Side-chain swaps in a minibinder against a Fur family regulator

The target was a Fur family transcriptional regulator from Bacillaceae.

Target sequence: MNRKKALEILKKNGYRQTVQRDKLLQIFERNSDYTAAIVVWKEFNLKFAGASYNTLYRNLYTMVEIGILEMTTIDGLKHFRFLCNVEGYDHHFICKKCGLTKAIEVCLLENIRSVLPKDYTIDNHRFEVYGMCPTCK

Starting binder sequence: NKIIKRLKKIMNEIEDAMMQIFVIQMKNKVSDEEDREIEEMEEELDKMLKRVDRLIKEEKKKQ

Modelled complex:
Amino acid sequence: MNRKKALEILKKNGYRQTVQRDKLLQIFERNSDYTAAIVVWKEFNLKFAGASYNTLYRNLYTMVEIGILEMTTIDGLKHFRFLCNVEGYDHHFICKKCGLTKAIEVCLLENIRSVLPKDYTIDNHRFEVYGMCPTCK
Amino acid sequence: NKIIKRLKKIMNEIEDAMMQIFVIQMKNKVSDEEDREIEEMEEELDKMLKRVDRLIKEEKKKQ
Repeated sequence: MNRKKALEILKKNGYRQTVQRDKLLQIFERNSDYTAAIVVWKEFNLKFAGASYNTLYRNLYTMVEIGILEMTTIDGLKHFRFLCNVEGYDHHFICKKCGLTKAIEVCLLENIRSVLPKDYTIDNHRFEVYGMCPTCK
Repeated sequence: NKIIKRLKKIMNEIEDAMMQIFVIQMKNKVSDEEDREIEEMEEELDKMLKRVDRLIKEEKKKQ
């Protein structure tokens, strides 16, 4: 996912390109790690003083719903990043303290197919491993 | 800090409530009256989130 593709997805789903939405895309474009919504808020509020948390969260949830962002809970807080989905498969290690995300380069699909009946179809899968990165350890 | 952990949990519960409201509005047809009540709920959740965020910042300063 990049900013250009995210703008295309917004338009396809009937959403206008706004200054606020563009700022959110910039925040996520420069960092592929999961970022807490409250951390995103601090940078967002610096540019758009007076915006509500509701304004931020509705934009974040909209972007998750239409396939721009993905969301998880880390250390009790909601975290977001650009949808990192190549061919509908997503394999990641996620640091449970800081949200650092590292791609896991392993092919699991053949093993998964070998344990499913042949008449089952696989549309996608997600494989996330949670732990501590060396810096947080 | 046990207080900060509890405040973060409260913040997550407020975030969950905001997400449920979003799902209702996104995936359901709501009346004008229901939409007005939902907007009021969103305003209260926003105030609660601001309060929780402030308490977390204040608690961190005591460290």

All structures and binding outcomes described here were predicted by computation, and none was measured.

The first design made the swaps M18F/M19F/F22Y in helix 1 of the starting binder. M18 had rested on target N54 and Y57, M19 on target Y61, and F22 on target Y61, T62 and E65. Under these swaps, predicted binding was better, and the design became the parent, the base for further swaps. F18 added target Y53, F19 stayed on Y61, and Y22 let go of E65. Aromatic rings may have suited this tyrosine-rich surface, though no single swap could be credited.

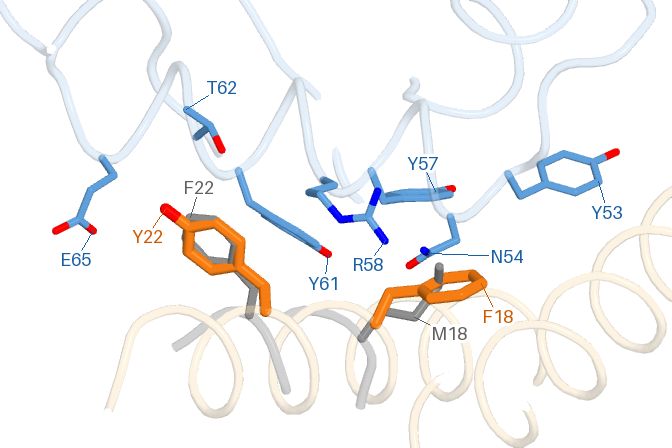
M18F and F22Y near target Y53, N54, Y57 and Y61, with old side chains in gray, new ones in orange and target residues in blue. Here and below, any dashes link polar atoms that lie close in one sampled model; the text follows the consensus of the predictions, so the two can differ.

The second design carried E15L/D53Y. Binder E15 had hydrogen-bonded to target Y57, Y61 and K78, while D53, on helix 2, had touched target I38 and hydrogen-bonded to target Y53. Introducing the pair brought a steep decline in predicted binding. The binder could not be placed reliably, so no new contacts were available to explain it.

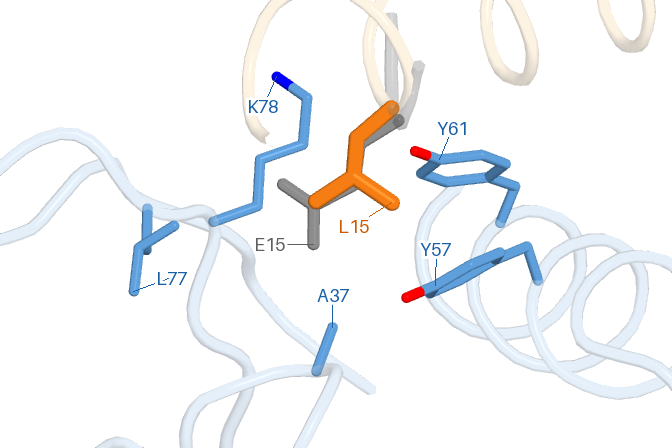
E15L among target Y57, Y61, L77 and K78.

In the third design, K8L/E15L/L49A, the same swap at E15 came with changes to K8, which had paired with target D75 and touched L77, and to L49, which had lain against target Y53 and Y57. This binder was a weaker predicted hit than the parent. Its position on the target was uncertain, and the cause stayed open.

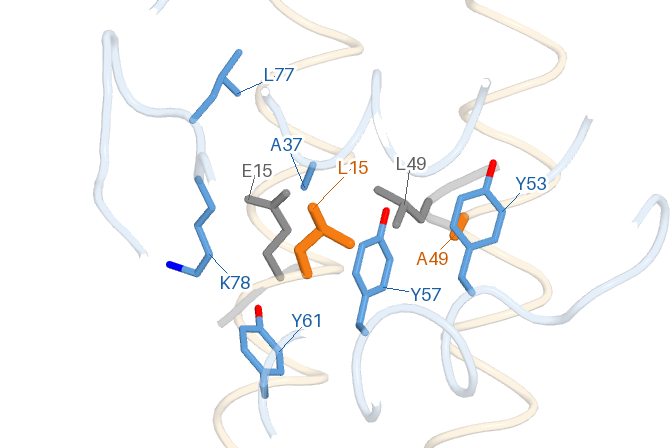
E15L and L49A with target Y53, Y57, Y61 and K78.

The fourth design, V23A/E43D, changed one residue on each helix, neither in steady contact with the target. Under this pair, modelled binding was better, and both swaps were kept. A23 only grazed target Y61, and D43 made no lasting contact. Binder F19, however, gained target Y57, M71 and K78, while E15 lost its hydrogen bonds to target Y61 and K78. Helix 1 may have settled differently, seating F19 more fully.

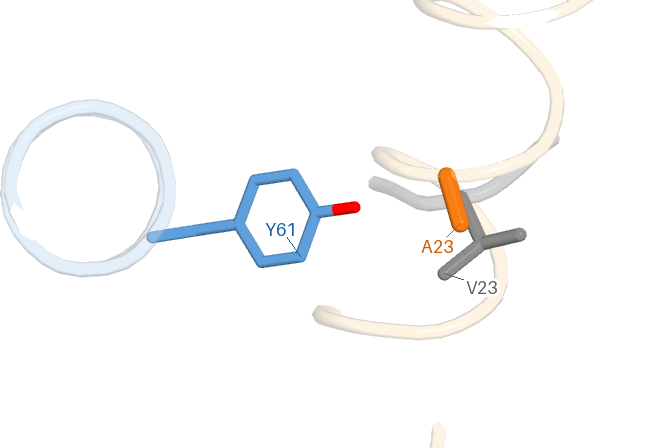
V23A beside target Y61.

The fifth design carried M11H/D53Y. Binder M11 had leaned on target I38 and L77, and D53 had met target I38 and Y53. Introducing these swaps gave a decline in computed binding. H11 kept only L77, and the new tyrosine touched I38 without the hydrogen bond to target Y53. In this parent, the pair apparently gave up contacts without replacing them.

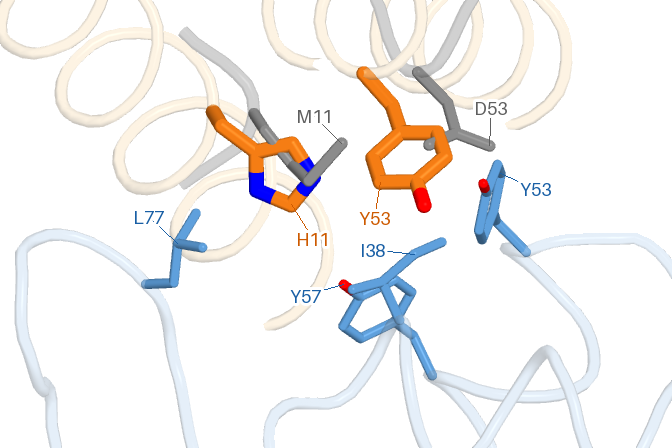
D53Y and M11H near target I38, Y53, Y57 and L77.

The sixth design was F19Q/Y22L. In the parent, F19 lay among target Y57, Y61, M71, K78 and F80, and Y22 hydrogen-bonded to target N54 and the R58 backbone while touching Y57 and Y61. The resulting binder was predicted to be a far weaker hit. No dependable pose emerged, but removing both rings probably cost hydrophobic packing along with the bonds a tyrosine hydroxyl can make.

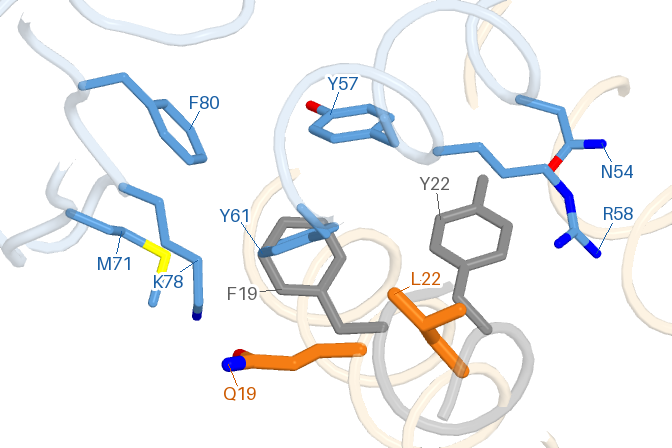
Y22L and F19Q with target N54, Y57, R58, Y61, M71 and F80.

The seventh design combined E15L/E42K. Binder E15 had contacted target Y57 and K78, and E42, on helix 2, had formed a hydrogen bond with target N54 and a salt bridge with target R58. Under these swaps, expected binding was far worse. The complex could not be modelled with confidence. Leaving R58 with a positive neighbour and no acidic partner was one plausible cause.

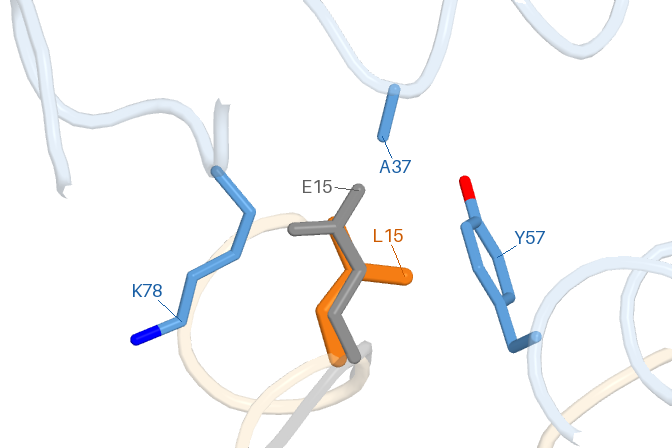
E15L beside target A37, Y57 and K78.

The eighth design, M11I/F19M/E42R, altered the binder residues facing target I38 and L77, the hydrophobic patch around target Y61, and target N54 and R58, respectively. Introducing all three produced a large drop in predicted binding. With no trustworthy placement, the lost ring and the reversed charge were both suspects, and the isoleucine could not be cleared.

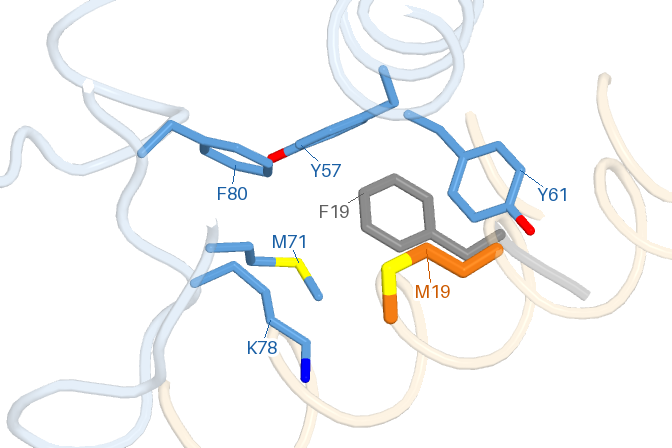
F19M among target Y57, Y61, M71, K78 and F80.

The ninth design carried K8L/E42K. Both old residues had made salt bridges, K8 with target D75 and E42 with target R58. This binder was computed to be a much weaker hit than the parent. L8 still touched target L77 and binder K42 still touched target N54, but both bridges were gone, as was the hydrogen bond from binder Q25 to R58. Losing the charge pairs with nothing to compensate likely drove the fall.

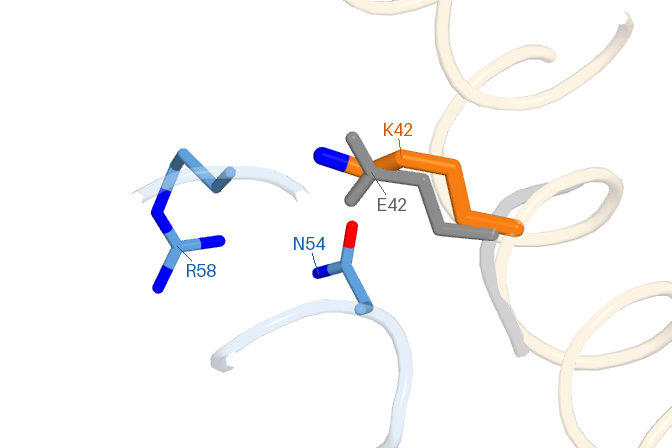
E42K next to target N54 and R58.

The tenth design was E15L/L49A. Binder E15 had hydrogen-bonded to target Y57 and lain against it and K78, and L49 had touched target Y53 and Y57. Under these two swaps, predicted binding was far better, and this became the parent. L15 kept the packing on Y57 and K78, and A49 touched only target Y53. Binder M11 moved from target I38 and L77 onto target Y53, and N12 gained a hydrogen bond to the target G76 backbone.

Leucine may have suited the Y57 ring better than a partly buried charge, with alanine leaving room to repack. The earlier losses with E15L therefore seemed to reflect its companion swaps or its parent. The third design, for example, had also carried K8L and lacked V23A/E43D.

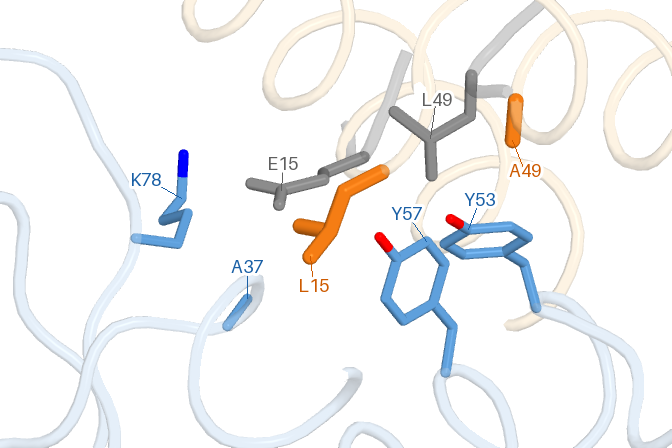
E15L and L49A with target A37, Y53, Y57 and K78.

The eleventh design carried D16S/D53Y. Binder D16 had formed a salt bridge with target K78, and D53 had hydrogen-bonded to target Y53. Introducing the pair gave no real shift in modelled binding, and the parent stayed. S16 hydrogen-bonded to K78, and the tyrosine lay on target I38 and W41. The new packing may have roughly offset the lost polar interactions.

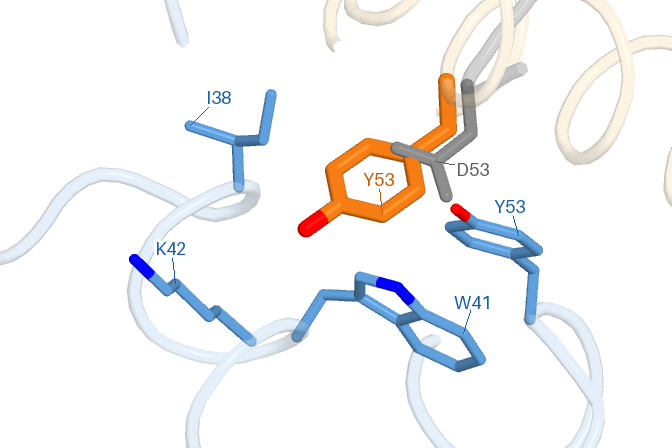
D53Y near target I38, W41, K42 and Y53.

The twelfth design made the helix 1 swaps D16Q/A23W/Q25Y. D16 had paired with target K78, A23 had brushed target Y61, and Q25 had hydrogen-bonded to target R58. This binder was a far weaker predicted hit than the parent. It found no well-defined position, so crowding by the large rings and loss of the salt bridge remained guesses.

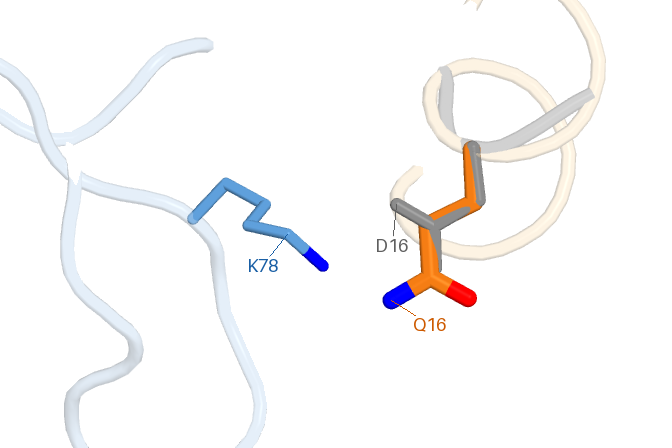
D16Q beside target K78, with the variant laid onto the parent's pose.

The thirteenth design applied M11H/D53Y to the current parent, in which both M11 and D53 contacted target Y53. Under these swaps, computed binding was better, and both were carried forward. H11 touched target I38 and Y53 and hydrogen-bonded to the latter, while binder Y53 lay on target I38 and W41. Histidine seemingly took over the hydrogen bond that aspartate gave up. It had not done so in the fifth design, before E15L/L49A brought position 11 against target Y53.

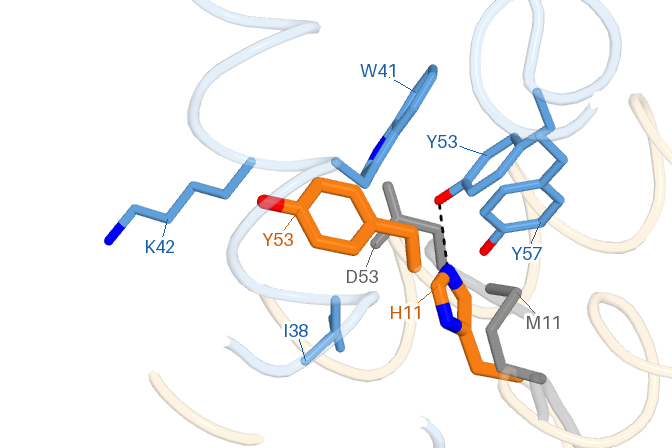
D53Y and M11H with target I38, W41, Y53 and Y57.

The fourteenth design was F19W/E42W. Binder F19 had nestled among target Y57, L60, Y61, M71 and F80, and E42 had touched target N54 and paired with R58. Introducing the tryptophans led to a sharp decline in predicted binding. W19 reached only Y61 and M71, and W42 lay on N54 and R58 with no salt bridge. Tryptophan was probably too bulky for the hollow that F19 filled, though the lost charge pair may also have mattered.

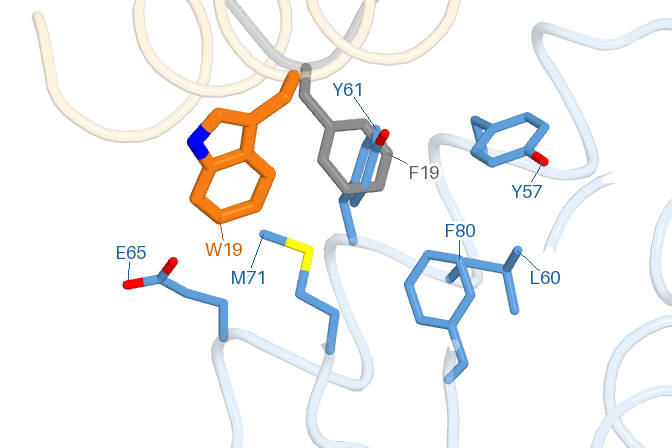
F19W among target Y57, L60, Y61, M71 and F80.

The fifteenth design carried M26D/E42K. Binder M26, late in helix 1, had rested on target Y61, and E42 was still paired with target R58. This binder was a stronger predicted hit than the parent and replaced it. D26 now formed the salt bridge with R58, while binder K42 sat close to that like charge. The aspartate probably supplied the acidic partner missing from earlier designs that replaced E42, and nothing showed that the lysine itself helped.

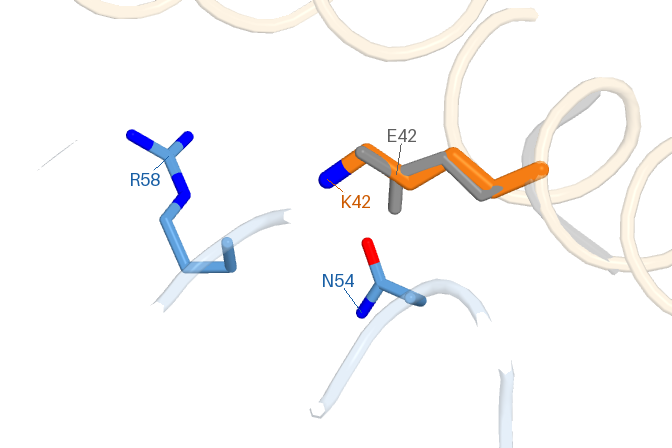
E42K with target N54 and R58.

The sixteenth design was F18I/D46E. Binder F18 had lain against target Y53, N54 and Y57, and D46 had touched target S52 and hydrogen-bonded to the target Y53 backbone. Under this pair, expected binding was far worse. No reliable pose was available to explain it, though isoleucine may have covered the tyrosines poorly, or glutamate may have been too long for the backbone bond.

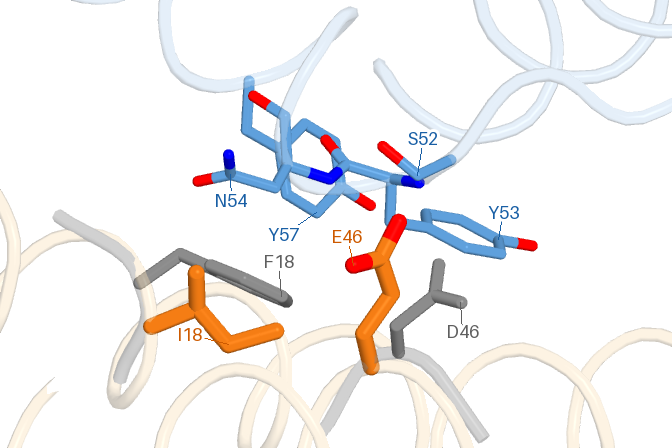
D46E and F18I near target S52, Y53, N54 and Y57, with the variant laid onto the parent's pose.

The best design overall was the fifteenth, predicted to bind far better than the start. It carried M11H/E15L/M18F/M19F/F22Y/V23A/M26D/E42K/E43D/L49A/D53Y.

Final binder sequence: NKIIKRLKKIHNEILDAFFQIYAIQDKNKVSDEEDREIEEMKDELDKMAKRVYRLIKEEKKKQ

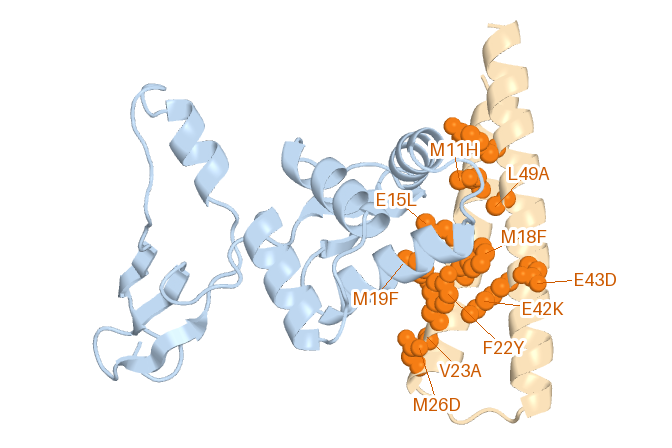
The whole final complex, with the target in pale blue, the binder in pale orange and the side chains that differ from the start as orange spheres.

The predictions favored a hydrophobic, largely aromatic face on binder helix 1. L15 and F18 lay against target Y57, F19 filled the patch formed by target Y57, L60, Y61, M71 and F80, and Y22 added hydrogen bonds to target N54 and R58. With L15 and a small A49 in place, they also favored binder H11 bonded to target Y53, together with a tyrosine at binder position 53 on target I38 and W41. Around this core, the preferred designs offered acids to the target's basic residues, D16 for K78 and either E42 or D26 for R58, and kept binder N12 and D46 bonded to the target backbone and Q25 to R58.

The predictions went against designs that left target R58 without an acidic partner, exchanged binder F19 for glutamine, methionine or tryptophan, or put branched aliphatic residues at binder positions 18 or 22. Both designs with K8L also fell, as did the one with large rings at 23 and 25. Because swaps always came in groups, these preferences were inferences about combinations, and a swap disfavored in one setting was sometimes favored in another.